Interviewer: The target is a probable 3-hydroxyisobutyrate dehydrogenase from Actinomycetes, and the starting design is a 70-residue minibinder.

Target: MTGTGKSASDVVIVGAARTPFGKLLGAMGASITHCGPAGTGQAVKACNNMILAVHQIVLSEALVLGERLGLDPQAFFDVVSNATGNSWALSVNAPIPGLVKGSPANRDFEPGFAATLMLEDLGLAMEAAEQTDTDTVLGRIAANQYAKFVEGGNGGKGFSAIIDQVRHS

Starting design: MLGLDEEEAREILNELRRVRDRAGGDDRAVFERAIAAFEELARDDTPERRARFRALQDELTRRGYAFTFF

Here is the predicted structure of the unmutated complex.
């Protein structure tokens, strides 16, 4: 028995009622904030995703460097996920299969959040930077890297797949 | 599923409901649709259900809301 899946889920009854995916939220939890009038949510999302893109790229570079230095990726994870180099990109979304159970890397980078969507958000961030005269050097580098990745046919993959570009660059 | 376990799905749903309850007017109606779409997605993760939830999340983002889960 188990949870019958019918309506099934219905009911009934058995200890493994949930689907075992990995943790998306990590320690941060779910939160929704009303930031202000129309546009402010998009501004926050663009800024957040610029940070995330830089985190994902630099993490990928560090993981590839570690591999070439002979580090076991699990040892890298065990140390860095508890140290100052930690980020959501590592602790929740690690781009190497087996490090984080629920990450896209475990399913051939089937997206949650696709690279083409990251590129769109980076485009919005770069437009906003130009309009505000803000010099986002690392953000522009990240936008260029994701543009190259998408141009290479990878836009439908989860954005953490950028590690494949790093590996083969 | 979006890489969620049941605890994460419940946490997301609780937050959607909390914010819906404080939202007024048209925003509340969009949250009600987002809650329904997320409930369906949490029960059975399909590309269509992912896209529907994402579209409602994007609309809420346009209305000034920011999410820790995208």
């Amino acid at each position: 028995m188990t949870g019958t899946g019918k309506s099934a889920s219905d009911v009934v009854i058995v200890g493994a009622a949930r689907t075992p995916f990995g943790k998306l939220l990590g320690a941060m939890g779910a939160s929704i904030t009303h930031c202000g009038p129309a546009g402010t949510g998009q501004a926050v999302k663009a800024c957040n995703n610029m940070i995330l893109a830089v985190h994902q790229i630099v993490l990928s570079e560090a993981l590839v460097l570690g591999e070439r230095l002979g580090l076991d990726p699990q040892a890298f994870f065990d140390v860095v996920s508890n140290a100052t180099g930690n980020s959501w990109a590592l602790s929740v979304n690690a781009p190497i299969p087996g490090l984080v159970k629920g990450s896209p890397a475990n399913r051939d980078f089937e997206p949650g959040f696709a690279a083409t969507l990251m590129l769109e958000d980076l485009g919005l961030a770069m437009e906003a930077a130009e309009q505000t005269d803000t010099d986002t050097v690392l953000g522009r580098i990240a936008a260029n890297q994701y543009a190259k990745f998408v141009e290479g046919g990878n836009g439908g993959k989860g954005f953490s797949a950028i590690i494949d570009q790093v590996r083969h660059s | 599923m979006l890489g969620l376990d049941e605890e994460e799905a419940r946490e997301i749903l609780n937050e959607l409901r909390r914010v819906r309850d404080r939202a007024g007017g048209d925003d509340r109606a969009v949250f009600e649709r987002a809650i329904a779409a997320f409930e369906e997605l949490a029960r059975d993760d399909t590309p269509e259900r992912r896209a529907r939830f994402r579209a409602l999340q994007d609309e809420l983002t346009r209305r000034g809301y920011a999410f820790t889960f995208f």

Where do they meet?

Designer: The binder's short strand, residues 65 to 67, pairs with the target's strand from Ile32 to His34. Its first helix lies against the target loop running from Lys23 to Ser31, and its third helix meets the target helix at Gly41 and Gln42. All structures and binding outcomes here come from computation, not measurement.

Interviewer: What does Ala66→Lys do, in the binder's strand?

Designer: It is predicted to impair binding. Ala66 makes a backbone hydrogen bond with target Thr33 and rests against Val44. With lysine, no reliable pose emerges, perhaps because a charge suits that nonpolar neighbour poorly. The starting design stays.

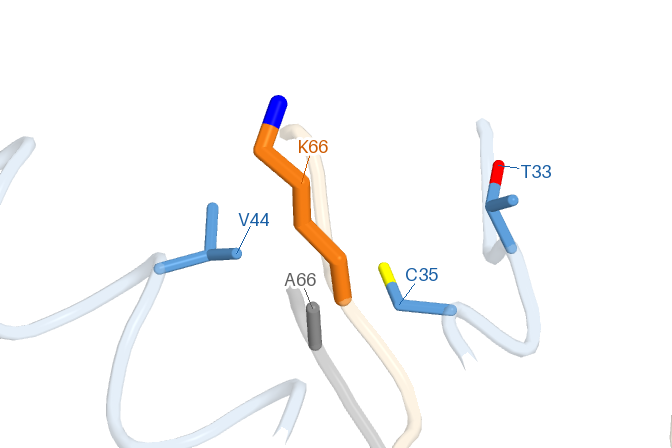
Ala66→Lys near target Thr33, Cys35 and Val44, with the old side chain gray, the new one orange and target residues blue. Throughout, dashed lines are the polar contacts of just the one model drawn; only those that persist from model to model count as bonds in the text.

Interviewer: And Glu8→Lys, in the first helix?

Designer: A predicted loss. Glu8 lies against target Lys23, Leu24 and Leu25 and hydrogen-bonds to the backbone of both leucines. The variant's placement is uncertain, but a carboxylate can accept bonds from backbone NH groups, which lysine cannot.

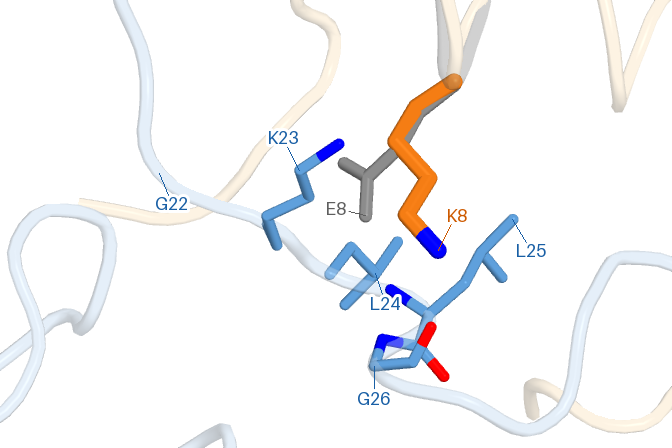
Glu8→Lys, laid onto the earlier pose, beside target residues Gly22 to Gly26.

Interviewer: What about Leu4→Arg, Leu16→Lys and Phe67→Leu together?

Designer: They are predicted to diminish binding greatly, leaving no dependable pose. Leu4, in the opening loop, touches target Leu24, while Leu16 in the first helix and Phe67 both cover target Ile32. Charging two nonpolar contacts and shrinking another could each hurt.

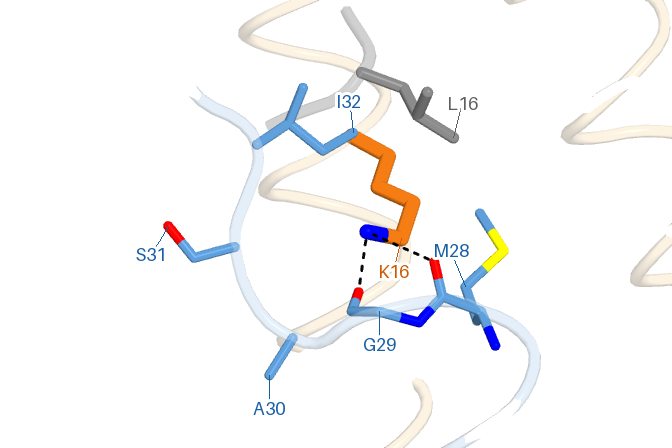
Leu16→Lys beside target residues Met28 to Ile32.

Interviewer: How do Glu8→Arg, Gly64→Gln and Thr68→Val fare?

Designer: A large predicted loss, with the binding mode unresolved. Besides replacing Glu8, this design alters the loops flanking the binder's strand. Gly64 bonds backbone to backbone with target Cys35, and Thr68 hydrogen-bonds to the backbone of Gly29 and Ser31. Valine lacks threonine's hydroxyl and glutamine lacks glycine's flexibility, but their effects can't be separated.

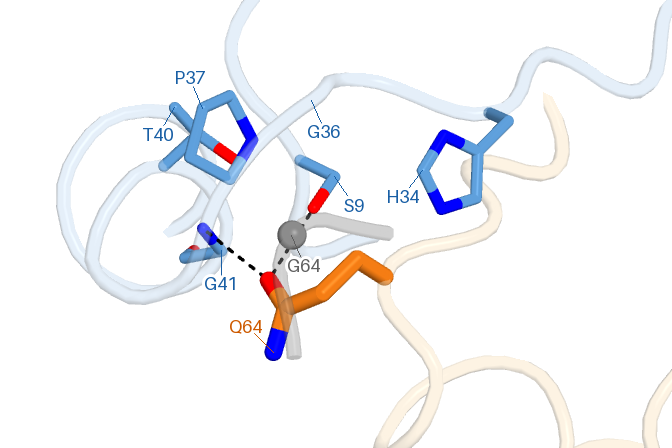
Gly64→Gln near target His34, Gly36, Pro37, Thr40 and Gly41.

Interviewer: And Arg18→Met with Phe67→Met?

Designer: The pair is predicted to impair binding. The binder's Arg18, in the first helix, only grazes target Ile32, whereas Phe67 sits against it. The variant can't be placed confidently; I suspect the missing ring, though both changed at once.

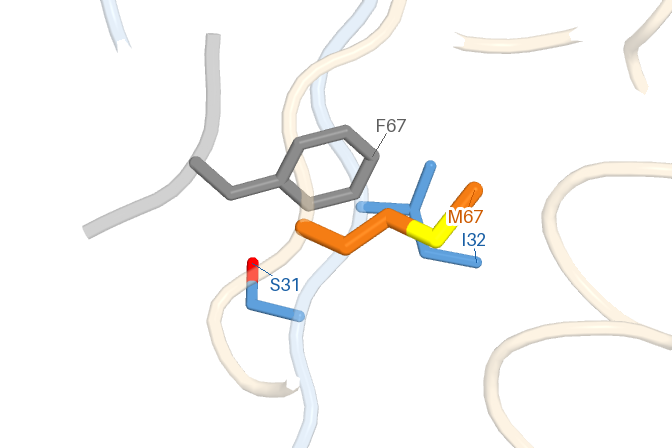
Phe67→Met beside target Ser31 and Ile32.

Interviewer: What happens with Phe67→Tyr alone?

Designer: That is a predicted loss too, with no trustworthy pose. Tyrosine adds only a hydroxyl to the ring that meets target Ile32. Together with the leucine and methionine designs, this suggests a position sensitive to both shape and polarity.

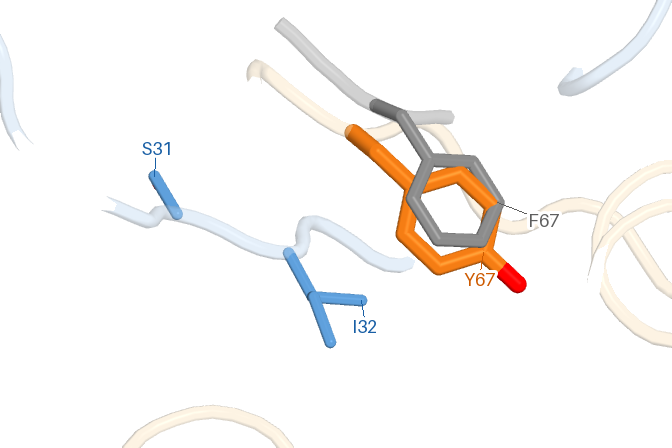
Phe67→Tyr beside target Ser31 and Ile32.

Interviewer: Next come Glu6→His, Glu7→His and Tyr65→Lys.

Designer: These are predicted to diminish binding, and the pose becomes uncertain. Neither first-helix glutamate has a steady contact, while Tyr65 lies across target Ile32 and His34. Losing its ring is the likeliest cause, though unproven. The starting design is still the best design so far.

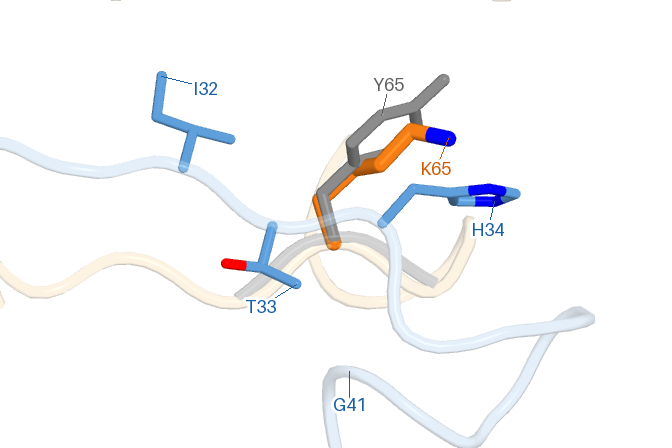
Tyr65→Lys, laid onto the earlier pose, near target Ile32, Thr33, His34 and Gly41.

Interviewer: What of Met1→Gly, Phe53→Tyr and Thr61→Glu?

Designer: Predicted binding is about the same, so they aren't kept. Positions 1 and 53 have no lasting target contact before or after. In the third helix, Thr61 rests on target Gly41 and Gln42, whereas Glu61 forms a salt bridge with Lys45. The trade may simply be even.

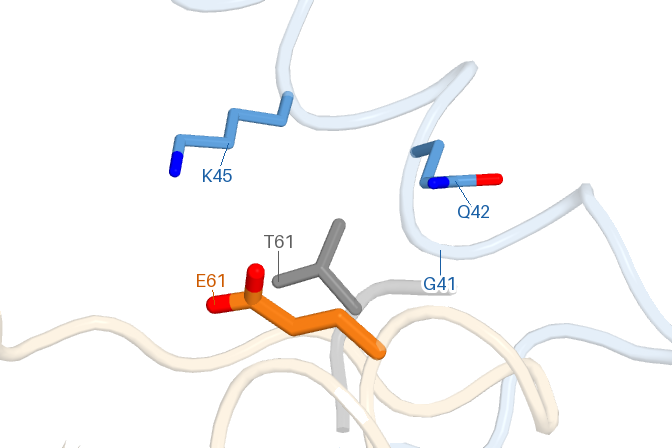
Thr61→Glu near target Gly41, Gln42 and Lys45.

Interviewer: And Phe69→Trp, in the binder's tail?

Designer: A predicted gain, making this the best design so far. Phe69 touches target Leu25, Ala30 and Ile32; tryptophan touches Leu24, Ala30 and Ile32. Its neighbour Phe70 also picks up target Leu52, Trp88 and Phe113. The larger ring probably seats the tail better against these nonpolar surfaces.

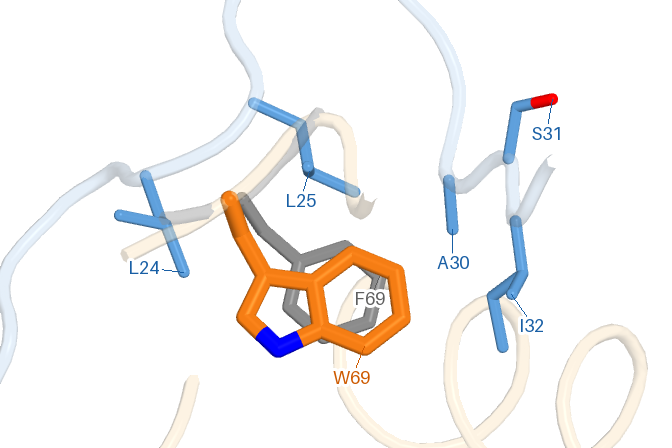
Phe69→Trp among target Leu24, Leu25, Ala30, Ser31 and Ile32.

Interviewer: From there, what does Arg18→Val do?

Designer: It leaves predicted binding essentially unchanged and isn't retained. The pose shifts and the faint contact with target Ile32 disappears, so this binder arginine seems to contribute little.

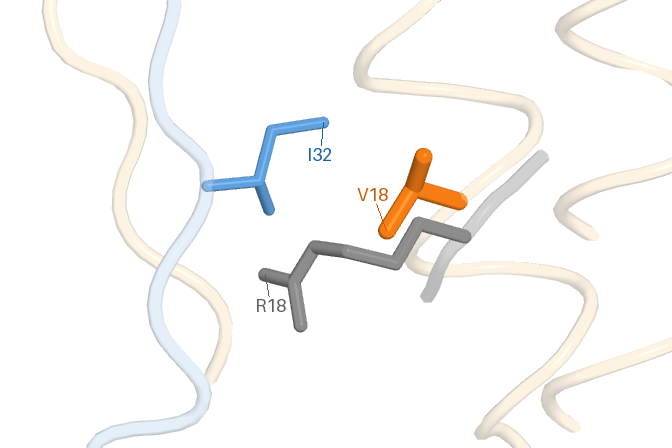
Arg18→Val near target Ile32.

Interviewer: How about Thr68→Asn?

Designer: It is predicted to improve binding and is carried forward. Asparagine keeps the hydrogen bonds to the backbone of target Gly29 and Ser31, and its packing moves from Met28 and Ser31 to Ala30 and Ser31. Its amide may fit that exposed backbone better, but such similar contacts don't fully explain the gain.

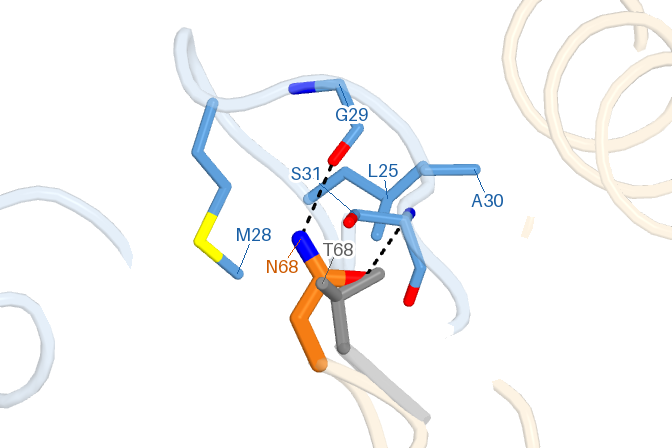
Thr68→Asn near target Leu25 and residues Met28 to Ser31.

Interviewer: And Arg54→Phe, in the third helix?

Designer: No real predicted change, so arginine stays. Arg54 sits near the like charge of target Lys45; phenylalanine instead meets target Arg18, Thr19 and Pro20 in a shifted pose. The binder's Arg50 gains contact with target Gly15, and Asp58 a salt bridge with target Arg18. However, Glu8 stops packing on target Lys23 and Leu24, and Trp69 loses Leu24, perhaps cancelling the benefit.

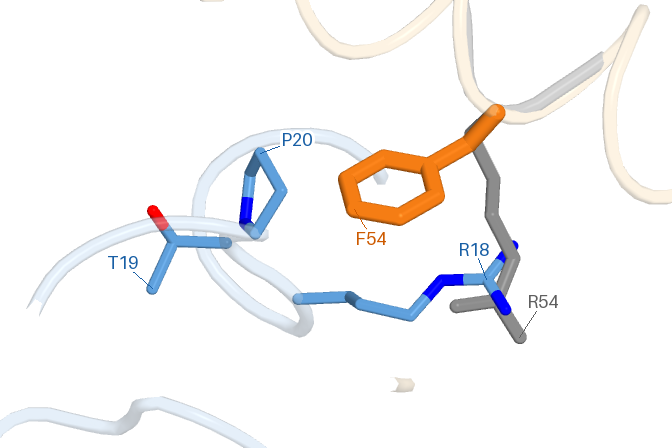
Arg54→Phe, with the old binder laid onto the new pose, near target Arg18, Thr19 and Pro20.

Interviewer: What comes of Glu11→Asp with Ala66→Phe?

Designer: They are predicted to boost binding, and both are kept. In the first helix, Glu11 by now only brushes target Leu25, Gly29 and Ala30, while the shorter aspartate settles against Ala30. Phe66 preserves the backbone bond to target Thr33 and extends from Val44 to Lys45 and Asn48. Elsewhere, Arg54 reaches target Leu117 and Trp69 gives up a contact with Leu25. An uncharged ring plausibly covers the target helix better than alanine or lysine, though neither substitution is tested alone.

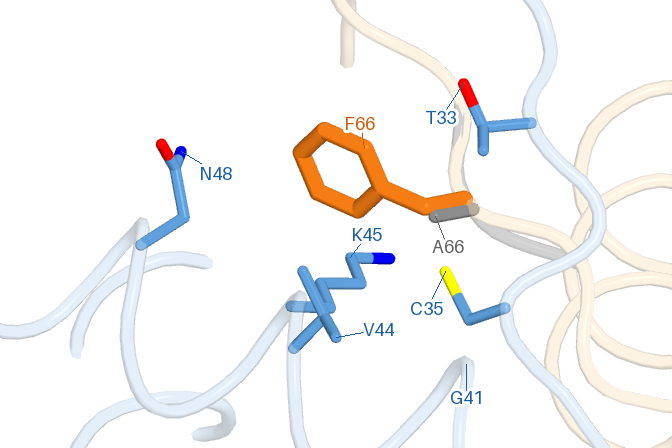
Ala66→Phe near target Thr33, Val44, Lys45 and Asn48.

Interviewer: Then Arg62→Tyr, Gly64→Thr and Phe66→Tyr?

Designer: A large predicted loss, without a credible pose. Arg62, ending the third helix, bonds to the backbone of target Gly39 and touches Gln42. Gly64 and Phe66 continue the backbone pairing at Cys35 and Thr33. Both designs that replace Gly64 fare badly, hinting that the turn needs glycine, but each carries other substitutions.

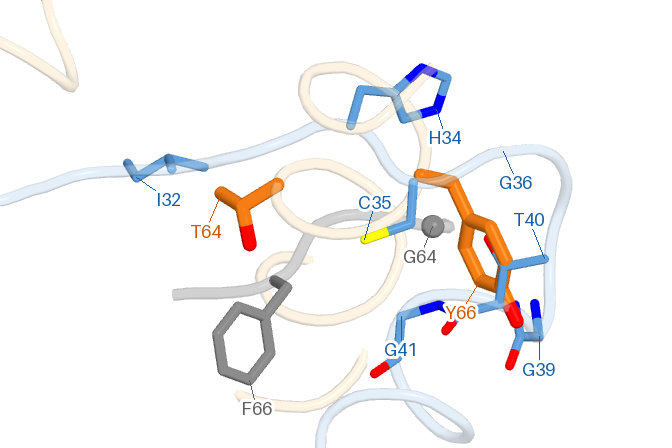
Phe66→Tyr and Gly64→Thr, laid onto the earlier pose, near target Ile32, His34, Cys35 and Gly41.

Interviewer: What does Phe70→Gln do, at the binder's tip?

Designer: Predicted binding holds about level, so it isn't adopted. Phe70 contacts target Leu24, Leu52, Trp88, Phe113 and Phe159. Glutamine keeps only Phe113 but adds a hydrogen bond to Asn49, which may compensate. As the pose shifts, Arg54 moves away from target Lys45, and Arg63 loses its backbone bond to target His34.

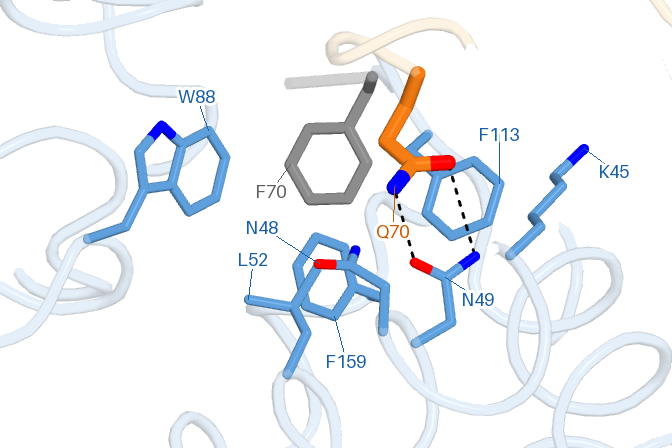
Phe70→Gln near target Asn49, Leu52, Trp88, Phe113 and Phe159.

Interviewer: And Val19→Thr, in the first helix?

Designer: It is predicted to be neutral and isn't kept. Threonine is shaped like valine and still meets target Ile32. The binder shifts, losing Arg54's contact with target Leu117 and Asp58's salt bridge to target Lys45, without evident cost.

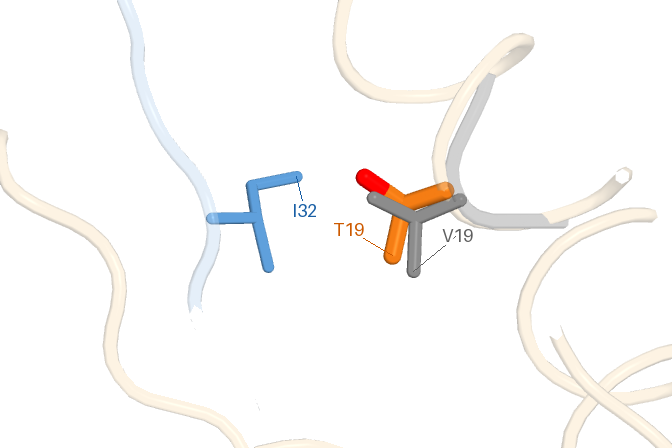
Val19→Thr beside target Ile32.

Interviewer: How does Glu40→Ala fare, in the second helix?

Designer: Again there is little predicted difference, and glutamate stays. Neither side chain engages the target steadily, although the pose moves and Arg54 slips off target Leu117.

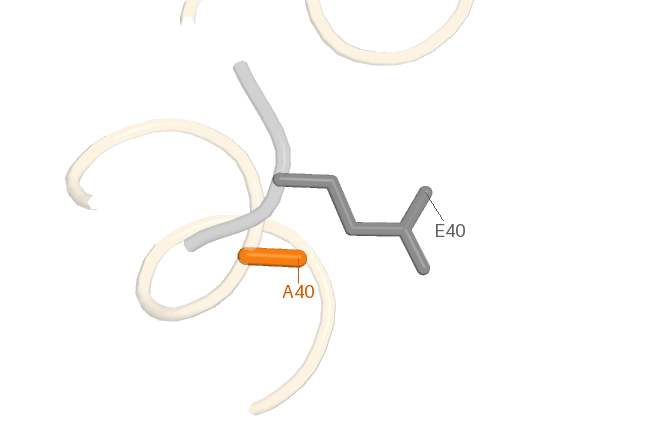
Glu40→Ala, with no target residue close enough to be drawn.

Interviewer: What about Arg43→Ala, Gln57→Lys and Phe70→Gln together?

Designer: A predicted gain, and this becomes the best design so far. Gln70 again trades broad nonpolar packing for target Asn49 and Phe113. In the second helix, Ala43 just grazes target Gly15, where arginine had no steady contact, and position 57 in the third helix has none either way. Arg50 gains a hydrogen bond to the backbone of target Pro111, while Arg63 loses its bond to His34. Since Phe70→Gln alone is neutral, the other substitutions or the combination presumably matter, but the contacts don't settle how.

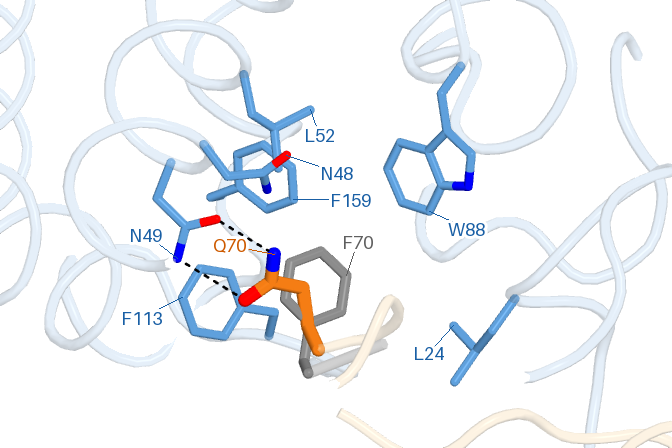
Phe70→Gln near target Leu24, Asn49, Leu52, Trp88 and Phe113.

Interviewer: And Glu15→Arg, in the first helix?

Designer: It is predicted to impair binding, so glutamate remains. Both residues lie along target Ala30, Ser31 and Ile32, but Glu15 hydrogen-bonds to the backbone of Ile32 and arginine to that of Ala30. Asn68 gains a bond to target Ser31, while Arg50 loses Pro111. An acceptor probably suits this strand edge better than a donor.

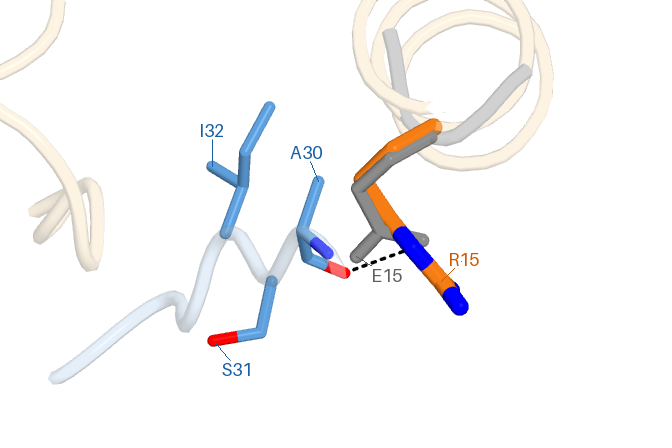
Glu15→Arg beside target Ala30, Ser31 and Ile32.

Interviewer: Which design comes out best overall?

Designer: The one combining Glu11→Asp, Arg43→Ala, Gln57→Lys, Ala66→Phe, Thr68→Asn, Phe69→Trp and Phe70→Gln. It is predicted to bind far better than the start, with a confidently modelled interface.

Final design: MLGLDEEEARDILNELRRVRDRAGGDDRAVFERAIAAFEELAADDTPERRARFRALKDELTRRGYFFNWQ

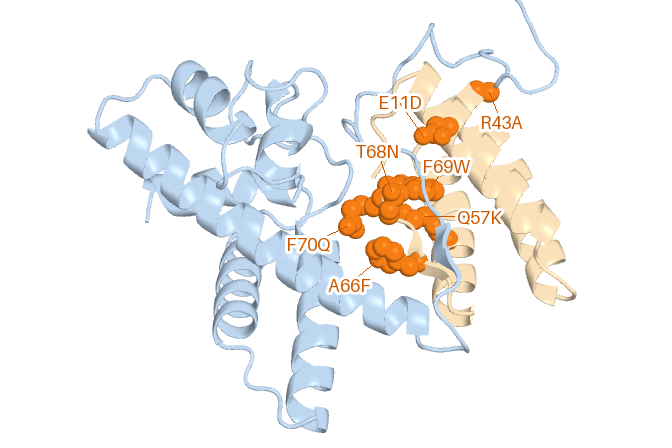
The whole final complex, with the target pale blue, the binder pale orange and side chains that differ from the start as orange spheres.

Interviewer: So what does this target want from a binder?

Designer: The predictions favor backbone pairing with target Ser31, Thr33, Cys35 and Gly39, supplied by binder positions 68, 66, 64 and 62. Around it, they favor covering target Ile32 with Leu16, Val19, Phe31, Tyr65, Phe67 and Trp69, and laying Phe66 against target Val44, Lys45 and Asn48. The target's exposed backbone is best met by polar side chains: Glu8 at Leu24 and Leu25, Asp11 at Ala30, Glu15 at Ile32, and Asn68 at Gly29 and Ser31.

Binder positions 18, 40, 54 and 70 look more forgiving, and position 19 accepts threonine. The predictions argue against positive charges at 8, 15 and 66 and against tyrosine at 67. Less certainly, because those substitutions come in groups, they also discourage charging the residues that cover Ile32, removing the ring at 67 or replacing Gly64.